# Mutating a nanobody against a RelE/ParE family toxin

The target, a type II toxin-antitoxin system RelE/ParE family toxin from candidate-phyla bacteria: MHFTFSESASRDVKKLPKNIQKRLRTKLRHCQSAAEPLSFGKRLSKHQVATHRFRVGAYRLLVKQTGQELRILRVRHRKDVYKT

The starting binder, a 117-residue nanobody: QVQLVESGGGLVQPGGSLRLSCAASRSISSFTYMGWYRQAPGKERESVASHHRGLFTIYADSVKGRFTISRDNAKNTVYLQMNSLKPEDTAVYYCTTLLRTSSRLSWGQGTQVTVSS

The site spans target strands (H2 to F5, E69, R71), helices (E7 to K14, R25 to S33) and loop residue Q68. Numbering is sequential along each chain, and mutations are always in the binder. All structures and binding outcomes here are computed, not measured.

## L55Y, T57E and L98E

Problem. In CDR2, L55 packs against target F5, S10, V13 and K14, and T57 grazes target R25. In CDR3, L98 rests on target T4. Is the L55Y, T57E, L98E variant predicted to bind worse than the starting design?

Solution. Yes, far worse. No reliable pose emerges. Replacing two nonpolar contacts may be costly, but no mutation can be singled out.

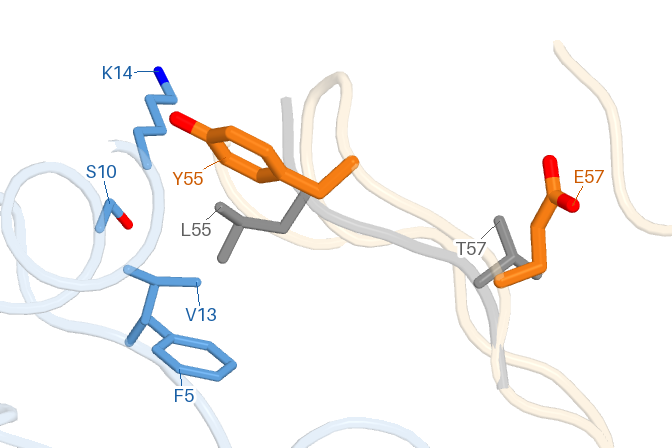
L55Y and T57E overlaid on the earlier pose near target F5, S10, V13 and K14, with old side chains gray, new ones orange and target residues blue. The close-ups each come from a single predicted structure, whose polar contacts are dashed; the description keeps to bonds found in a majority of the models.

## S50Y

Problem. S50 in CDR2 brushes target Q32. Is S50Y a predicted improvement?

Solution. No, a large step backward. The binder's placement becomes uncertain, probably because a ring cannot fit where serine sits.

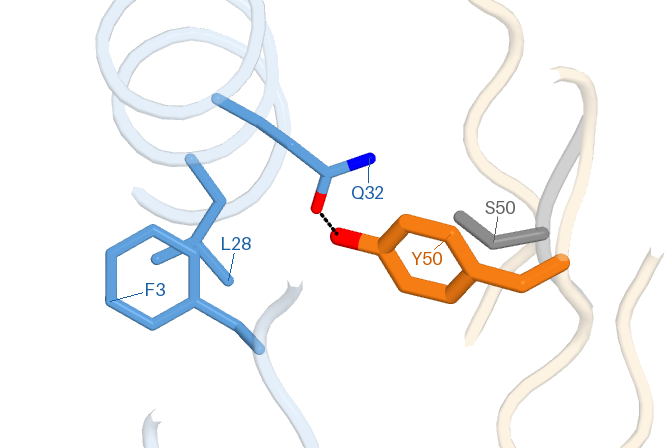
S50Y near target F3, L28 and Q32.

## L55Q

Problem. L55 covers target F5, S10, V13 and K14. Evaluate L55Q alone: better, worse or equivalent predicted binding?

Solution. Much worse, with no dependable pose. A polar amide likely suits the greasy F5 and V13 surface poorly.

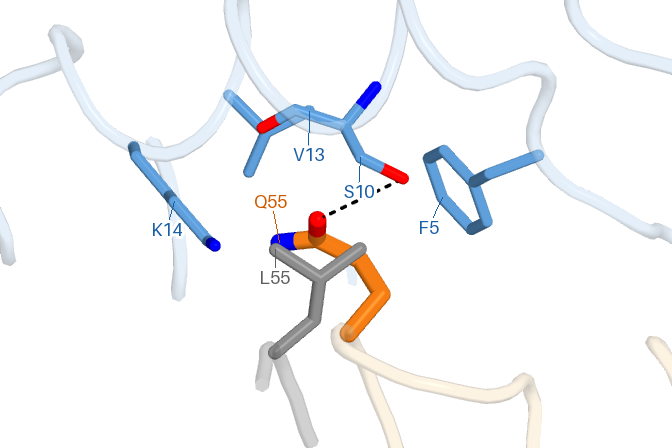
L55Q near target F5, S10, V13 and K14.

## I58V

Problem. I58 in CDR2 lies against target L28 and R29. Should I58V go into affinity maturation?

Solution. Optional; predicted binding is about the same. Valine keeps both contacts, suggesting that one carbon is dispensable. I58 stays.

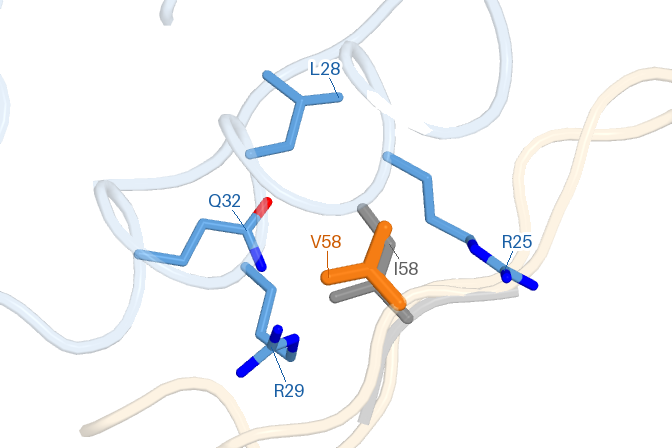
I58V near target R25, L28, R29 and Q32.

## F56I, S103I and L105D

Problem. F56 in CDR2 contacts target F5, L24, R25 and L28. In CDR3, S103 skims target E69 and R71, and L105 meets target H2. Do F56I, S103I and L105D give the target a stronger predicted partner?

Solution. No, a far weaker one, without a credible pose. Altered packing at 56 or a new charge at 105 could be responsible.

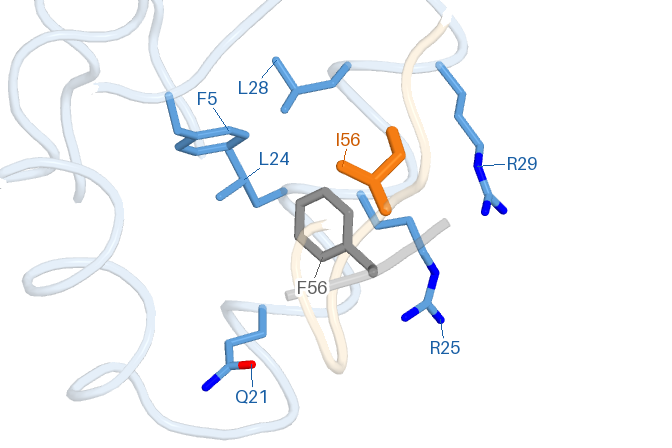
F56I near target F5, L24, R25 and L28.

## L98F

Problem. L98 sits on target T4. Is L98F expected to bind worse than the best design so far?

Solution. Yes, worse. F98 contacts target E69 and R71 instead, while binder Y33 takes up T4. The ring seems too large for leucine's spot.

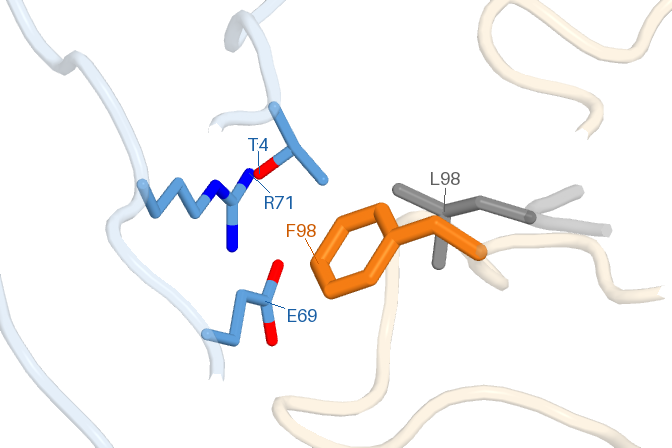
L98F near target T4, E69 and R71.

## Y33W, Y59L and R100Y

Problem. Y33 in CDR1 grazes target H2 and F3, Y59 in CDR2 grazes target R29, and R100 in CDR3 forms a salt bridge with target E7. Are Y33W, Y59L and R100Y a predicted improvement?

Solution. No, a step backward. The pose is unresolved, leaving the cause unclear.

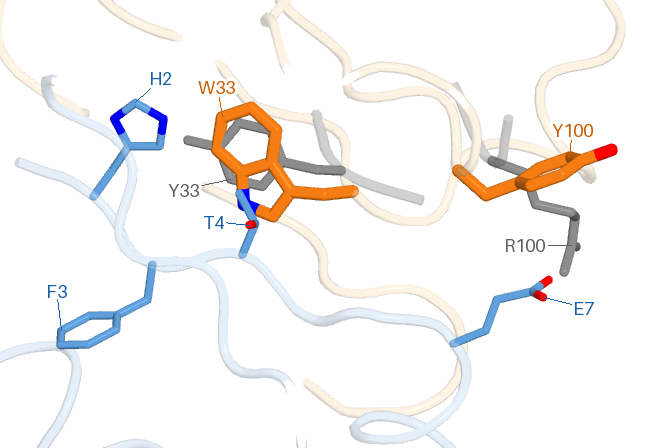
Y33W and R100Y near target H2, F3, T4 and E7.

## Y33H, R100Q and S103F

Problem. Y33 lies lightly against target H2 and F3, R100 pairs with target E7, and S103 skims target E69 and R71. How do Y33H, R100Q and S103F compare in predicted binding?

Solution. About equivalent, so they are not kept. H33 packs against target T4, Q100 hydrogen-bonds to target E7, and F103 makes a backbone hydrogen bond with target R71. These may offset the lost salt bridge.

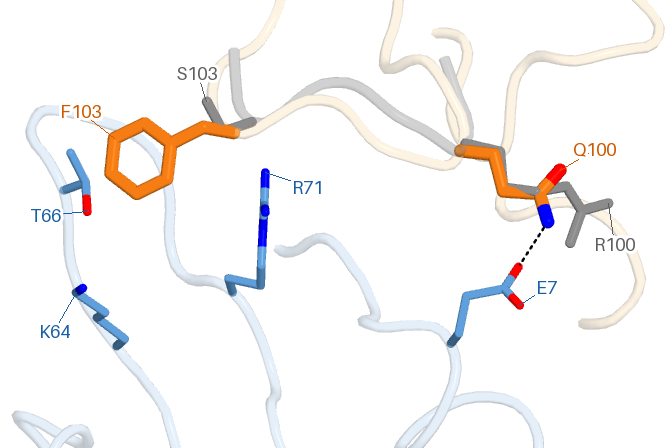
S103F and R100Q near target E7, K64, T66 and R71.

## R53P

Problem. R53 in CDR2 has no lasting target contact. Should R53P go into affinity maturation?

Solution. Yes; it boosts predicted binding and joins the best design so far. P53 also stays clear, but binder Y33 now packs against target H2 and T4, and framework Y37 hydrogen-bonds to the target H2 backbone. Proline may act indirectly by stiffening the loop.

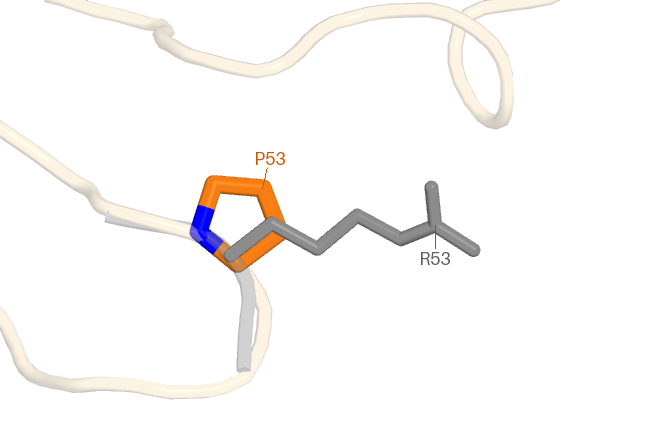
R53P, with no target residue near enough to draw.

## G54W, F56D and L105Y

Problem. G54 in CDR2 brushes target K14, F56 covers target F5, L24, R25 and L28, and L105 meets target H2 and E69. Do G54W, F56D and L105Y make a stronger predicted partner?

Solution. No, a much weaker one that cannot be placed reliably. Burying aspartate among nonpolar residues is one suspect; added bulk is another.

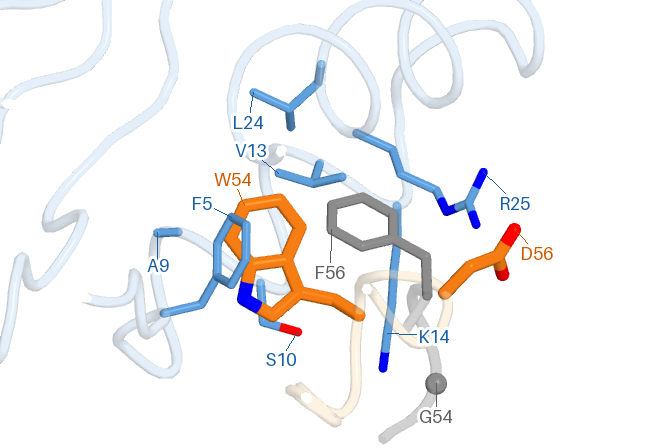
F56D and G54W overlaid on the earlier pose near target F5, V13, K14 and L24.

## L105H

Problem. L105 leans on target H2 and E69. Is L105H predicted to bind worse than the best design so far?

Solution. No, better, and it is kept. H105 retains both contacts and hydrogen-bonds to target H2. A ring that both packs and bonds apparently outweighs two lost contacts, binder Y37 with target Q68 and binder S103 with target R71.

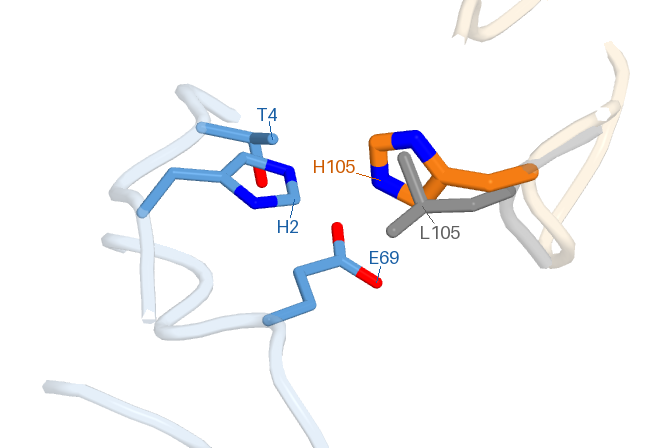
L105H near target H2, T4 and E69.

## Y33R

Problem. Y33 now rests on target H2 and T4. Is Y33R a predicted improvement?

Solution. No, a major setback, with no trustworthy pose. A flexible, charged chain probably replaces a flat ring poorly here.

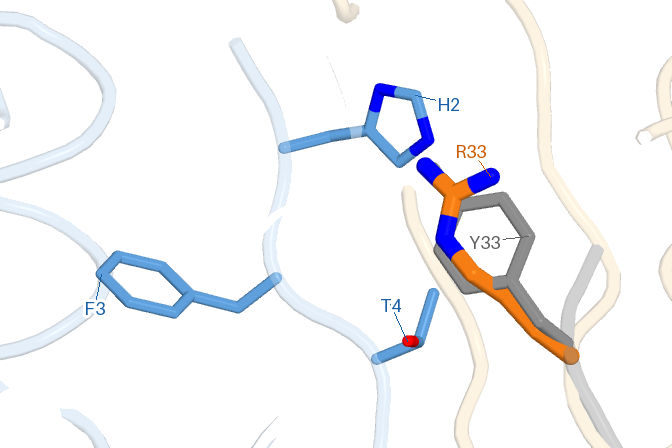
Y33R near target H2, F3 and T4.

## T32S, F56L and S103T

Problem. T32 in CDR1 makes no steady contact, F56 covers target F5, L24, R25 and L28, and S103 skims target E69 and R71. Evaluate T32S, F56L and S103T: better, worse or equivalent predicted binding?

Solution. Better, and all three carry forward. L56 keeps target F5, R25 and L28, S32 stays clear, and T103 grazes target E69. Framework Y37 and S47 gain hydrogen bonds to target Q68 and Q32, respectively. Target R29 loses its salt bridge with binder D61 but also its unfavorable closeness to binder K64. The binder may settle differently, though no single mutation earns the credit.

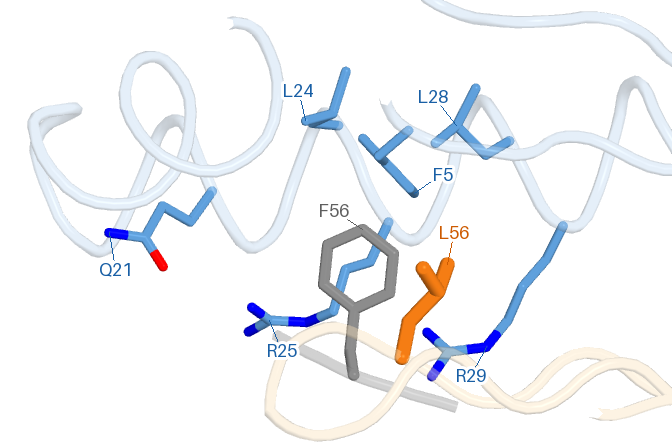
F56L near target F5, L24, R25 and L28.

## L55I, Y59Q and H105N

Problem. L55 contacts target F5 and K14, Y59 makes a backbone hydrogen bond with target S33, and H105 engages target H2 and E69. Should L55I, Y59Q and H105N go into affinity maturation?

Solution. No; they badly undermine predicted binding. I55 trades target K14 for S10, Q59 only brushes target S33, and N105 keeps the hydrogen bond but not the packing. Binder Y37 loses its bond to target Q68. These losses probably add up.

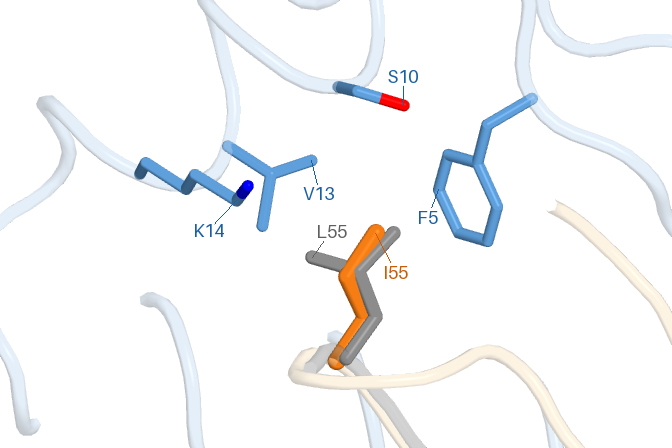
L55I near target F5, S10, V13 and K14.

## I58Q

Problem. I58 now packs against target L28, R29 and Q32. Does I58Q give a stronger predicted partner?

Solution. No, a far weaker one, with an uncertain pose. Since valine is tolerated, nonpolar character likely matters more than exact size.

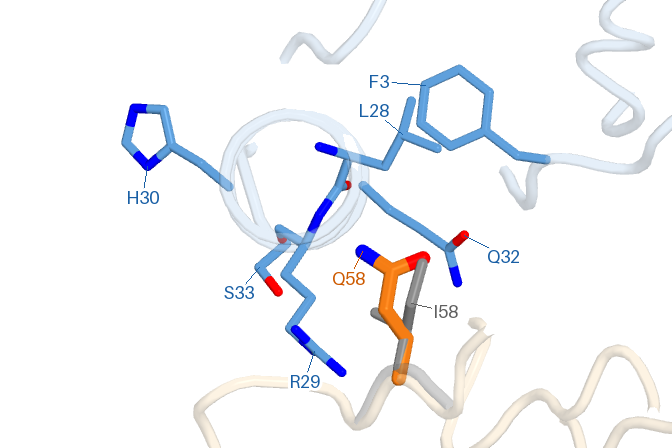
I58Q overlaid on the earlier pose near target L28, R29, Q32 and S33.

## R100K

Problem. R100 now only grazes target E7. Is R100K expected to bind worse than the best design so far?

Solution. No, they are comparable, and R100 stays. Lysine keeps the charge and the glancing contact, which may explain the tie, although binder Y37 loses its bond to the target H2 backbone.

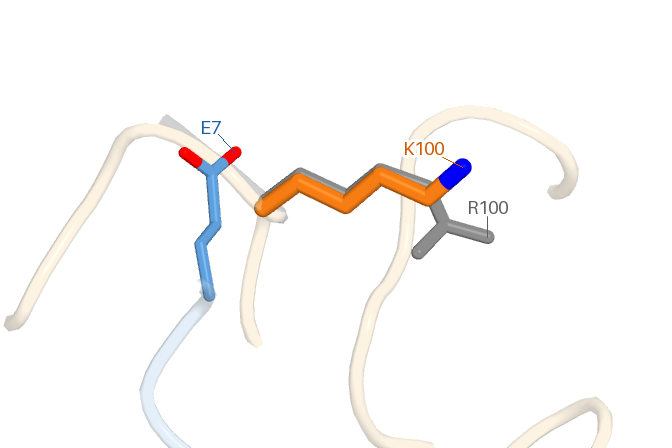
R100K near target E7.

## L98S

Problem. L98 still rests on target T4. Is L98S a predicted improvement?

Solution. No, a large step backward. S98 makes no lasting contact, and binder Y37 lets go of target Q68. Serine seems too short to fill the space.

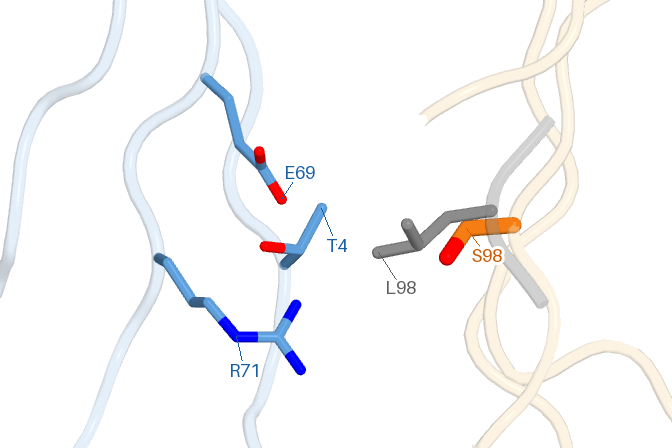
L98S near target T4, E69 and R71.

## L55D, I58S and L98F

Problem. L55 meets target F5 and K14, I58 meets target L28, R29 and Q32, and L98 meets target T4. How do L55D, I58S and L98F compare in predicted binding?

Solution. Far worse, with no convincing pose. L98F is already unfavorable alone in an earlier design, and making two nonpolar contacts polar probably adds to the damage.

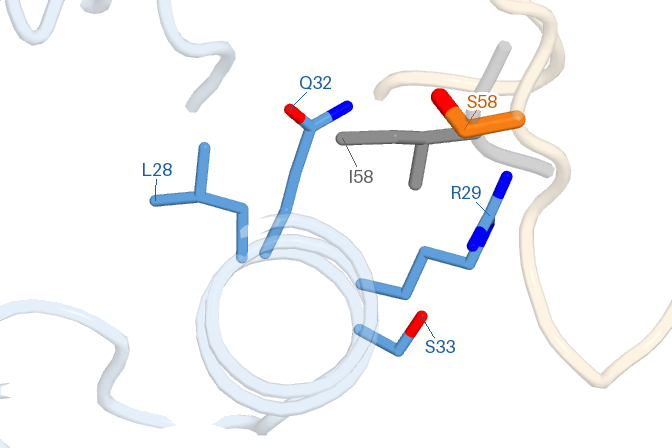
I58S overlaid on the earlier pose near target L28, R29, Q32 and S33.

## What this target wants

The best design carries T32S, R53P, F56L, S103T and L105H, and is predicted to bind far better than the start, with a confidently modelled interface.

Its sequence: QVQLVESGGGLVQPGGSLRLSCAASRSISSFSYMGWYRQAPGKERESVASHHPGLLTIYADSVKGRFTISRDNAKNTVYLQMNSLKPEDTAVYYCTTLLRTSTRHSWGQGTQVTVSS

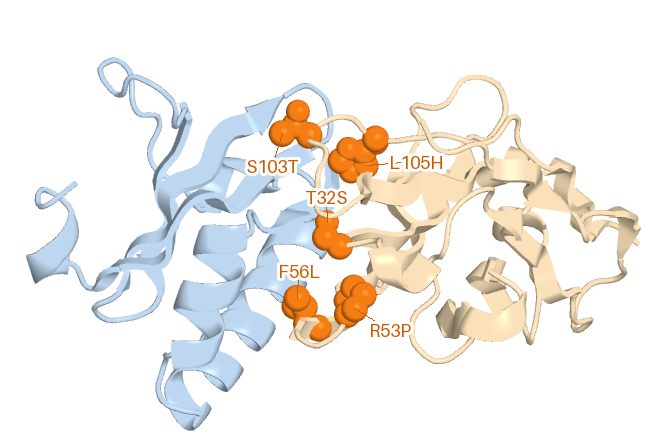
The final complex, with the target pale blue, the binder pale orange and the changed side chains as orange spheres.

The predictions favor nonpolar CDR2 side chains over target F5 and L28: leucine at 55, leucine or phenylalanine at 56, and isoleucine or valine at 58. Along target H2 and T4, they favor a ring at binder position 33, leucine at 98 and histidine at 105. Proline at 53 seems to help indirectly. Around this core, binder Y37 hydrogen-bonds to target H2 and Q68, and binder S47 and S50 to target Q32.

The salt bridges to target E7 and R29 appear dispensable. The predictions argue against polar or charged replacements at 55 and 58, a bulky ring at 50, arginine at 33, and either a small polar residue or a large ring at 98.